Designing an antibody Fv against an Actinomycetes histidine kinase

The target is a histidine kinase from Actinomycetes, possibly a single domain of it: MPVRLDVEVTARPSAGVEAVAYFVVSESLTNIAKHARATCAEVSVRTVGGLLSIRVVDDGVGGAGEKHGSGLRGLRQRVAAVDGVLTLDSPVGRGTSIEVELPCE

The starting Fv, numbered sequentially along each chain, is: VH: EVQLVQSGAEVKKPGESLKISCKGSGYKKKVDYIGWVRQMPGKGLEWMGIIGLRNSETRYSPSFQGQVTISADKSISTAYLQWSSLKASDTAMYYCARFEGLQSREKKEIWGQGTMVTVSS VL: DIQMTQSPSTLSASVGDRVTITCRASQSIFSYLAWYQQRPGKAPKLLIYKASSLASGVPSRFSGSGSGTEFTLTISSLQPDDFATYYCQHGFTIFDPRTFGQGTKVEIK

A model of the two together, with the target as the first chain:
């Protein structure tokens, strides 16, 4: 399954934000590998408007939610710890989109 | 209530400069973005570009890069669209829209009322 | 660049009709598709985001579907206020390049 990378980071975030970003990408890709049955996925990481913007999206089966495991709850907790915002959109049969905004000093 | 108020209609001649404004109320501190859209008479919507109010970072649509300047004054919650030398083809309605972070446009989008710019000799 | 093509360009309909508008992307945009309504002389209004999610305050007669390269806006029972022009719009984030379809004008029959 191809994964497209779109990375445009113009300033290095703090170590704490960087660690959260790595965790978000790593955990999201693991979820795709285990659950999505996707044919295509994309990872985007950009510094934009004073934020580190992360997007992981796939065209898989969807239906992901907080009741599916502590992985998503863990993502939300880590993102919140650095004052970030996480949005999950995973309608059944329509793939999964995880979007994260982290403040970038 | 958050509102966007755009400056009034403009009638200009080719070669003149122009700066139109989009002023918001109810400013939020975290992240706000103002985008600009052009609509030529009888035509569809065209994305021009966007500015982040926190650090004035701008991104232009390729067809508008170098054609206009998008700027902001965050102390008064105002974004600007500016031409150094207007052309007749700049005759259009110009809308601004406000976004809050990546997700704001998905729940609430606030649009200005539009500024009609007419450029004729 | 991703190009968005709407069909039809113009549609004649009566109050109460079911109306369907389609939007095609030149390559997969997953579900990153929005639908806008614009009445004459008014600013655009967001109807649908992320292909199928209804924006705040939008009547339930509006619905969106599709993913990948083909998307549909449906108005289940056309009302007098729905005679307007509809645009699809692609953008991954607010800072990514954005592309509007050319528009579909819904006119009274």
């Amino acid at each position: 399954m191809p994964v497209r990378l779109d990375v445009e980071v113009t300033a290095r975030p703090s170590a704490g934000v960087e660690a959260v970003a790595y965790f978000v990408v790593s955990e999201s890709l693991t979820n795709i590998a285990k659950h999505a049955r996707a044919t295509c996925a994309e990872v985007s990481v950009r510094t934009v408007g004073g934020l580190l913007s992360i997007r992981v999206v796939d065209d898989g089966v969807g239906g992901a939610g907080e009741k599916h495991g502590s992985g998503l709850r863990g993502l939300r907790q880590r993102v919140a710890a650095v004052d970030g915002v996480l949005t999950l959109d995973s309608p059944v049969g329509r793939g999964t989109s995880i979007e994260v905004e982290l403040p970038c000093e | 209530e958050v509102q966007l108020v755009q400056s009034g209609a403009e009638v200009k001649k080719p070669g003149e400069s122009l700066k139109i404004s989009c002023k918001g109320s109810g400013y939020k501190k975290k992240v706000d973005y103002i985008g600009w859209v052009r609509q030529m008479p009888g035509k569809g919507l065209e994305w021009m570009g966007i500015i982040g109010l926190r650090n004035s970072e701008t991104r232009y649509s390729p067809s508008f890069q170098g054609q206009v300047t998008i700027s902001a004054d965050k102390s008064i919650s105002t974004a600007y669209l500016q031409w150094s030398s207007l052309k007749a083809s700049d005759t259009a309605m110009y809308y601004c829209a406000r976004f809050e972070g990546l997700q704001s446009r998905e729940k609430k989008e606030i649009w200005g009322q539009g500024t009609m710019v007419t450029v004729s000799s | 660049d991703i190009q968005m093509t709407q069909s039809p360009s113009t549609l004649s309909a009566s109050v109460g009709d079911r109306v369907t508008i389609t939007c095609r992307a030149s390559q997969s945009i997953f579900s990153y598709l929005a639908w806008y309504q614009q009445r004459p002389g008014k600013a655009p209004k967001l109807l649908i985001y992320k292909a199928s999610s209804l924006a705040s305050g939008v009547p339930s007669r509006f619905s969106g579907s599709g993913s990948g390269t083909e998307f549909t806006l449906t108005i289940s029972s056309l009302q007098p206020d729905d005679f307007a022009t509809y645009y699809c719009q692609h953008g991954f984030t607010i800072f990514d390049p954005r592309t509007f379809g050319q528009g579909t004008k819904v006119e009274i029959k």

Every structure and binding outcome here comes from prediction, and none has been measured.

1. The first mutant combines VH p.Gln103His with VL p.Phe30Lys, p.Phe95Asn and p.Asp96Gln. In the starting design, VH Gln103 touches target Glu99. VL Phe30 lies across target Cys40 to Glu42 and Val57 to Asp59, VL Phe95 meets target Val48, and VL Asp96 forms salt bridges with target Arg46 and Arg55. Is this set favourable for binding? Prediction: no, strongly unfavourable. No reliable pose emerges. Losing aromatic surface and an acidic charge could both matter, but the replacements cannot be judged separately.

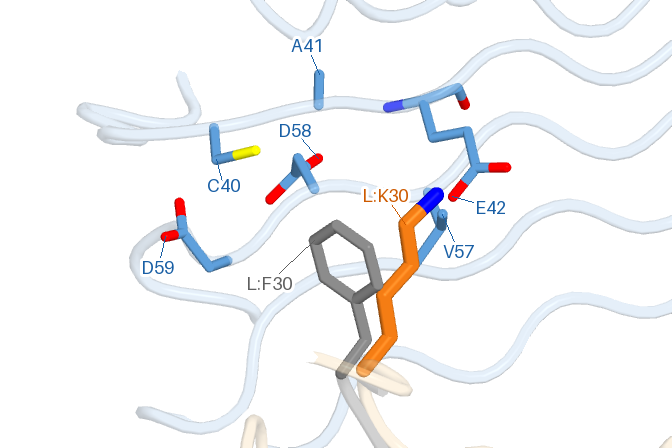
VL p.Phe30Lys overlaid on the starting pose near target Cys40 to Glu42 and Val57 to Asp59, with the old side chain gray, the new one orange and target residues blue. In every panel, a dashed line is a polar contact in that particular model; the description keeps to bonds found in a majority of the models.

2. VL p.Tyr32Trp enlarges a CDR-L1 residue that rests against target Arg55, Val57 and Glu99 and hydrogen-bonds to Ser97 and Glu99. Gain, loss or neutral for binding? Prediction: a large loss. The Fv has no dependable placement on the target. Tryptophan is aromatic too, but it is bulkier and lacks the hydroxyl, so this site probably needs tyrosine's particular shape and hydrogen bonding.

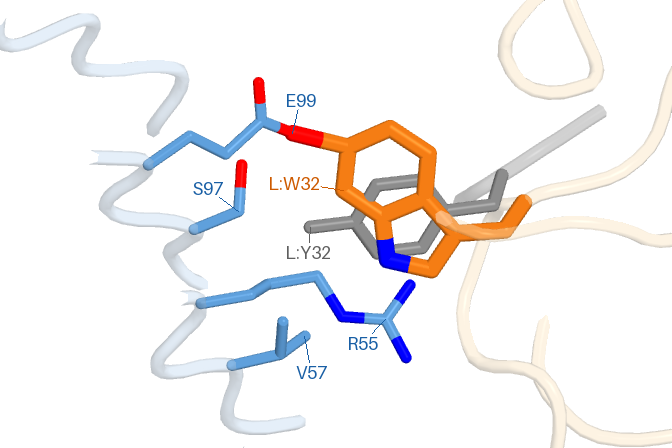
VL p.Tyr32Trp with target Arg55, Val57, Ser97 and Glu99.

3. VL p.Phe30Leu and p.Asp96Thr change the CDR-L1 ring lying over the target's Ala41 and Val57 strands and the CDR-L3 acid paired with target Arg46 and Arg55. What do they do to binding? Prediction: they impair it severely. The complex cannot be modelled with confidence. Leucine offers no flat ring and threonine no charge, and either shortfall could be responsible.

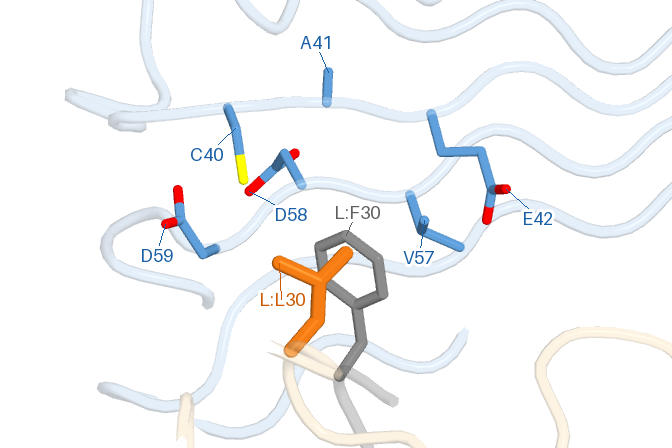
VL p.Phe30Leu with target Cys40 to Glu42 and Val57 to Asp59.

4. VH p.Leu102Gly removes a CDR-H3 side chain. The leucine leans on target Glu101 and also hydrogen-bonds to it through its backbone. Is it true that this would impair recognition? Prediction: true, and badly. No convincing pose remains. Glycine could still make the backbone bond, so the likely costs are lost side-chain packing and a floppier loop.

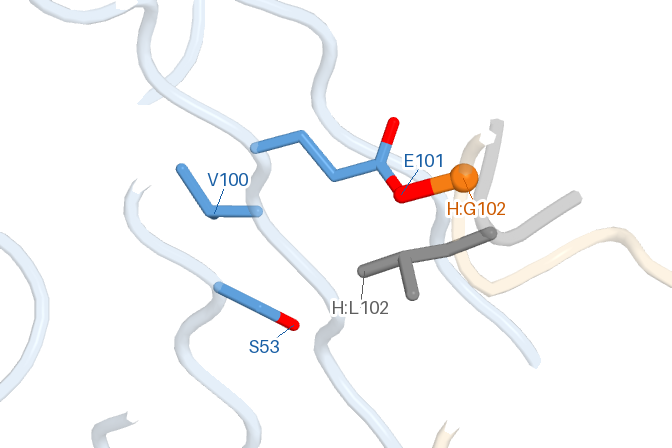
VH p.Leu102Gly with target Ser53, Val100 and Glu101.

5. VH p.Asn55Asp puts a charge on a CDR-H2 residue that touches Gly49 in a target loop. Would this be a favourable change? Prediction: neutral, neither helpful nor harmful. Aspartate keeps that contact and adds a hydrogen bond to the backbone of target Gly50, while the VL Gly66 backbone bonds to target Arg94. The similar shapes may explain the tolerance, but the extra bonds bring no evident benefit. The starting design remains the running best.

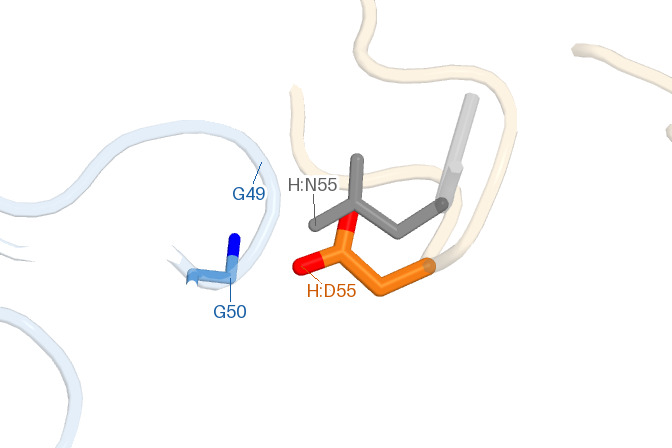
VH p.Asn55Asp with target Gly49 and Gly50.

6. VL p.Phe30Ala trims the ring covering target Cys40 to Glu42 and Val57 to Asp59 down to a methyl group. Does binding gain, lose or hold steady? Prediction: a heavy loss. The modelled pose becomes unreliable. This mutant isolates position 30 and suggests that broad coverage of the target's strands matters, consistent with the earlier mutants carrying lysine or leucine here.

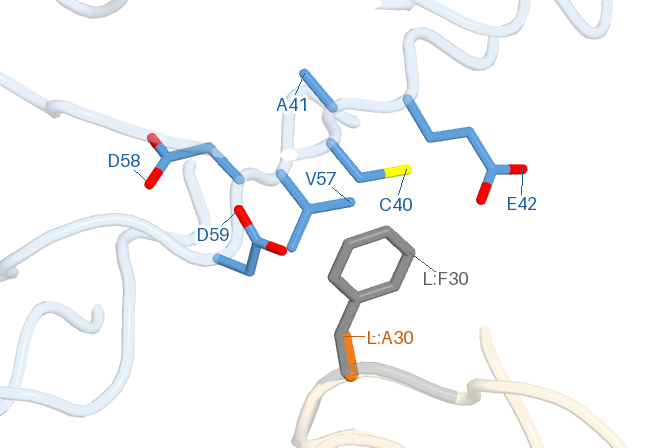
VL p.Phe30Ala overlaid on the starting pose, with target Cys40 to Glu42 and Val57 to Asp59.

7. VH p.Asn55Tyr, p.Arg59Glu and p.Gly101Asn arrive with VL p.Lys50Leu. VH Asn55 touches target Gly49, VH Arg59 pairs with target Glu8 while sitting near the like-charged Arg46, and VH Gly101 grazes target Glu101. VL Lys50 pairs with target Glu99. The effect on binding? Prediction: greatly impaired. No trustworthy complex forms. Removing basic partners of target glutamates is a plausible cause, though the added bulk at VH 55 or 101 could also contribute.

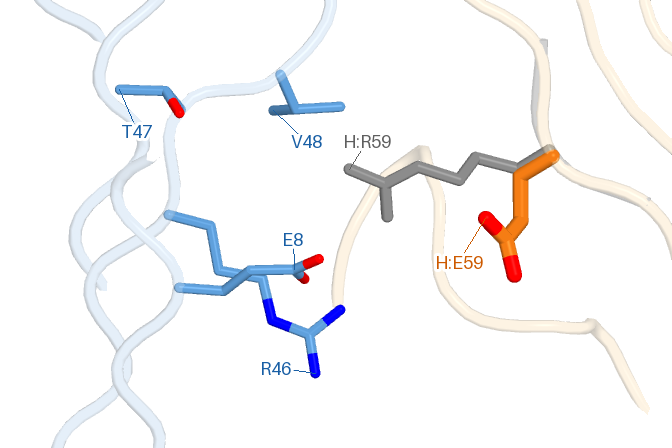
VH p.Arg59Glu overlaid on the starting pose, with target Glu8, Arg46, Thr47 and Val48.

8. VH p.Glu57Met and VL p.Asp96Gly each remove an acid. VH Glu57 touches target Val48 and hydrogen-bonds to the Gly49 backbone, and VL Asp96 pairs with target Arg46 and Arg55. Would recognition suffer? Prediction: yes, severely. The Fv again lacks a credible pose. Every mutant lacking VL Asp96 fares poorly, which hints that its charge matters, but each carries other replacements too.

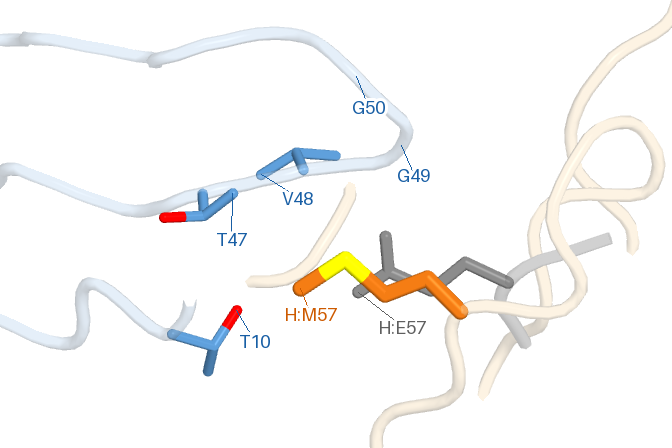
VH p.Glu57Met with target Thr10 and Thr47 to Gly50.

9. VL p.Pro97Arg places a long, basic side chain in CDR-L3, where the proline makes no consistent contact with the target. Is that favourable for binding? Prediction: yes, favourable. Arginine forms salt bridges with target Asp6 and Glu8, which probably outweigh its closeness to target Arg46. Elsewhere, VH Arg59 reaches target Val48, and VL Tyr32 and Gly66 gain hydrogen bonds to target Arg55 and Arg94 respectively. VL Lys50 loses its salt bridge to target Glu99. This mutant becomes the running best.

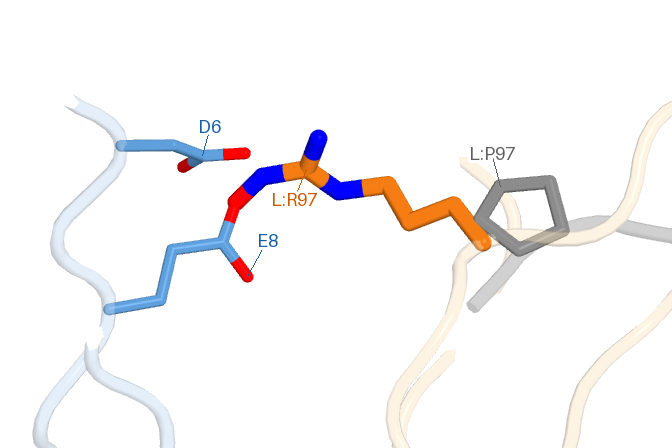
VL p.Pro97Arg with target Asp6 and Glu8.

10. VH p.Tyr33Phe drops a hydroxyl in CDR-H1, and VH p.Glu57Asp shortens an acid in CDR-H2. Both old residues touch target Val48, and in the running best Glu57 also hydrogen-bonds to target Thr10, Thr47 and the Gly49 backbone. Gain, loss or neutral? Prediction: a gain. Phe33 spreads over target Val48, Gly49 and Leu51. Asp57 gives up the threonine bonds but keeps the backbone bond and nestles against Val48 and Gly49. The pair may fit this largely nonpolar turn more closely, though neither can be credited alone. Both are carried forward.

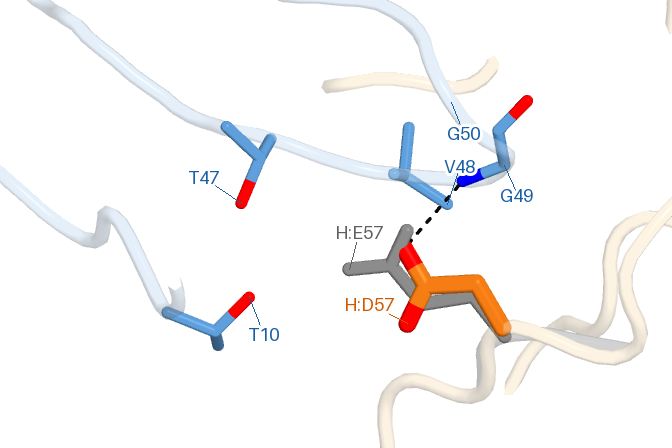
VH p.Glu57Asp with target Thr10 and Thr47 to Gly50.

11. VL p.Tyr32Lys exchanges a ring for a flexible, charged chain. The tyrosine now hydrogen-bonds to target Arg55, Ser97 and Glu99 and lies against Arg55, Val57 and Glu99. What happens to binding? Prediction: it is sharply impaired. Lysine finds a salt bridge with target Glu42 but sits against the like-charged Arg55 and loses tyrosine's hydrogen bonds. VH Leu102 also parts from target Val85, and VL Ile94 from target Val48. Taken with the tryptophan result, this suggests that ring and hydroxyl work together.

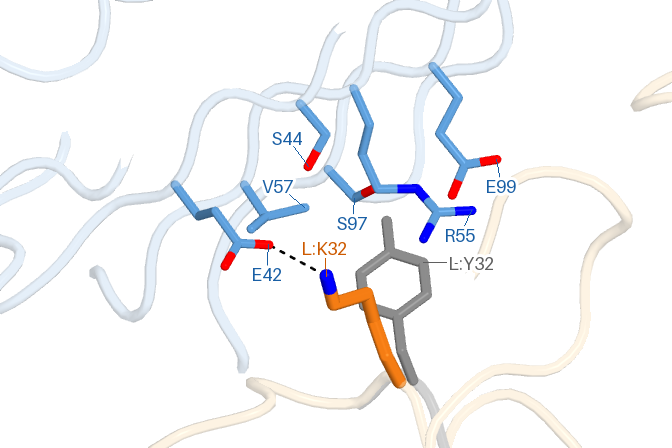
VL p.Tyr32Lys with target Glu42, Arg55, Val57, Ser97 and Glu99.

12. VH p.Gly101Thr adds a small branched side chain to CDR-H3, where glycine only brushes target Glu101. Is it true that recognition would be impaired? Prediction: not true, it improves. Threonine makes only light contact with target Leu51 and Glu101, which hardly explains the gain. It may steady the loop next to VH Leu102. This mutant is the new running best.

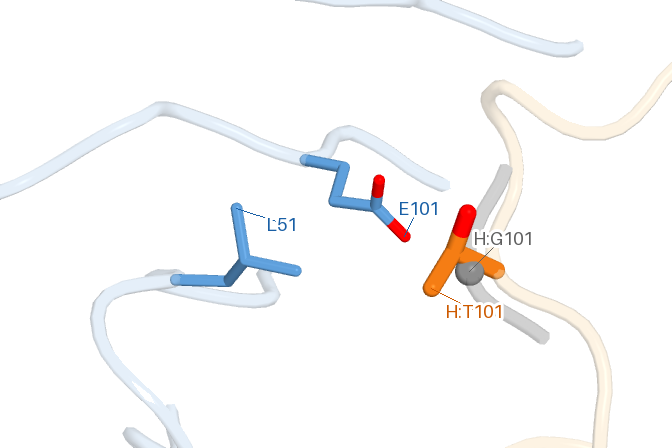
VH p.Gly101Thr with target Leu51 and Glu101.

13. VH p.Asp57Phe puts an aromatic ring in place of the acid that touches target Gly49 and hydrogen-bonds to its backbone. Would binding benefit? Prediction: no, this is strongly unfavourable. Phenylalanine reaches target Val48 but loses Gly49. VH Arg59 shifts from target Thr47 and Val48 toward Glu8 and Arg46, and VH Leu102 leaves target Val85, although VL Lys50 regains target Glu99. Position 57 seems to need a hydrogen-bond acceptor, which would also fit the poor showing of the methionine-containing mutant.

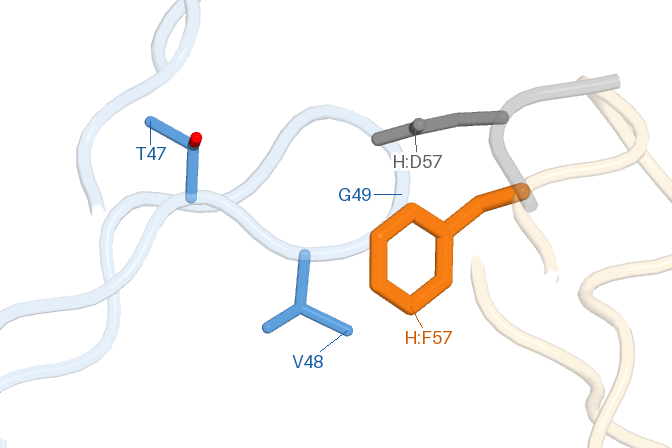
VH p.Asp57Phe with target Thr47, Val48 and Gly49.

14. VH p.Lys107Arg swaps one basic residue for another at a CDR-H3 position with no lasting target contact. Is it a gain, a loss or neutral? Prediction: neutral. Arginine does not engage the target either, and keeping the same charge away from the interface probably changes little. The running best keeps its lysine.

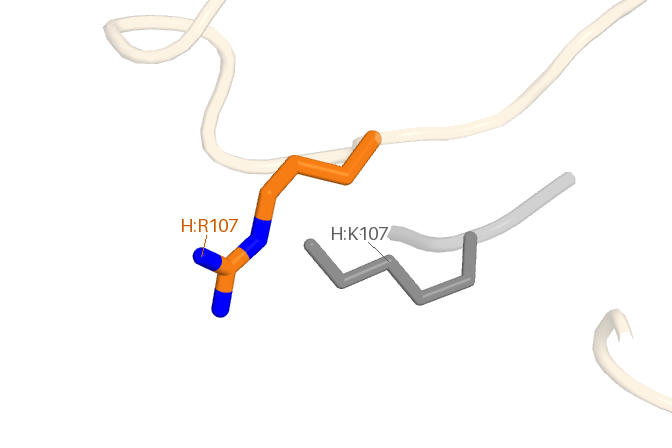
VH p.Lys107Arg, with the earlier binder overlaid on the mutant's pose and no target residue close enough to draw.

15. VH p.Val31Tyr and p.Lys107Arg are combined with VL p.Ser31Ala and p.Phe95Ile. Neither VH residue has a steady target contact, and VL Ser31 just skims target Arg94. VL Phe95 touches target Val48, Leu51, Ser53 and Glu101, and its backbone hydrogen-bonds to Arg46. How does binding respond? Prediction: it improves. VH Tyr31 reaches target Gly50 and Leu51. VL Ile95 keeps the backbone bond and settles among target Ser44, Arg46 and Ser53 to Arg55, while VL Lys50 and Phe92 gain contact with target Glu99. VH Arg107 and VL Ala31 stay clear of the target. The new packing is the likeliest explanation, but only Arg107, neutral by itself, has been tested alone. The whole set is kept.

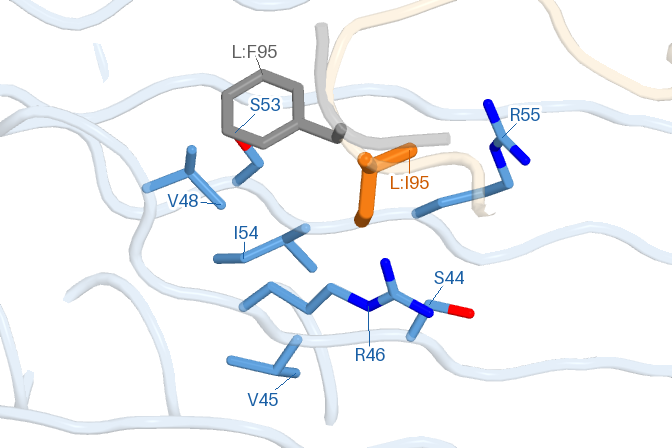
VL p.Phe95Ile with target Ser44 to Arg46, Val48 and Ser53 to Arg55.

That last mutant is the overall best, with a confidently modelled interface and far better predicted binding than the start. It carries VH p.Val31Tyr, p.Tyr33Phe, p.Glu57Asp, p.Gly101Thr and p.Lys107Arg, plus VL p.Ser31Ala, p.Phe95Ile and p.Pro97Arg.

Its sequences are: VH: EVQLVQSGAEVKKPGESLKISCKGSGYKKKYDFIGWVRQMPGKGLEWMGIIGLRNSDTRYSPSFQGQVTISADKSISTAYLQWSSLKASDTAMYYCARFETLQSRERKEIWGQGTMVTVSS VL: DIQMTQSPSTLSASVGDRVTITCRASQSIFAYLAWYQQRPGKAPKLLIYKASSLASGVPSRFSGSGSGTEFTLTISSLQPDDFATYYCQHGFTIIDRRTFGQGTKVEIK

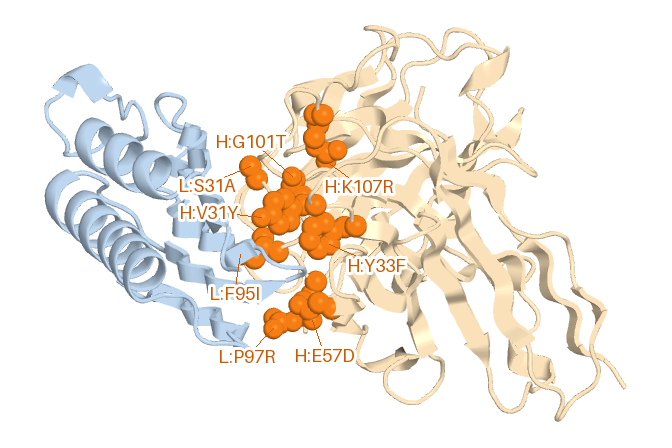
The final complex, with the target pale blue, the binder pale orange and side chains that differ from the start shown as orange spheres.

So what does this target want from a binder? The predictions favor a broad aromatic ring at VL 30 and specifically tyrosine at VL 32, covering the target's strands around Val57 and Glu99. In CDR-H3, they favor leucine at VH 102 against target Val85 and Glu99 to Glu101, with threonine beside it at VH 101. Around the target's Val48 to Leu51 turn, they favor an acid at VH 57 that can bond to the backbone. Aromatics at VH 31 and 33 and isoleucine at VL 95 also appear helpful, though only tested in combinations.

The predictions also favor matched charges, most clearly arginine at VL 97 facing target Asp6 and Glu8. Less direct evidence supports keeping VL Asp96 for target Arg55, VH Arg59 for target Glu8, and VL Lys50 for target Asp89 and Glu99. VH 55 and 107 tolerate conservative swaps. The changes to avoid, on these predictions, are shrinking VL Phe30 or VH Leu102, putting tryptophan or lysine at VL 32, and trading the acid at VH 57 for a large hydrophobic side chain.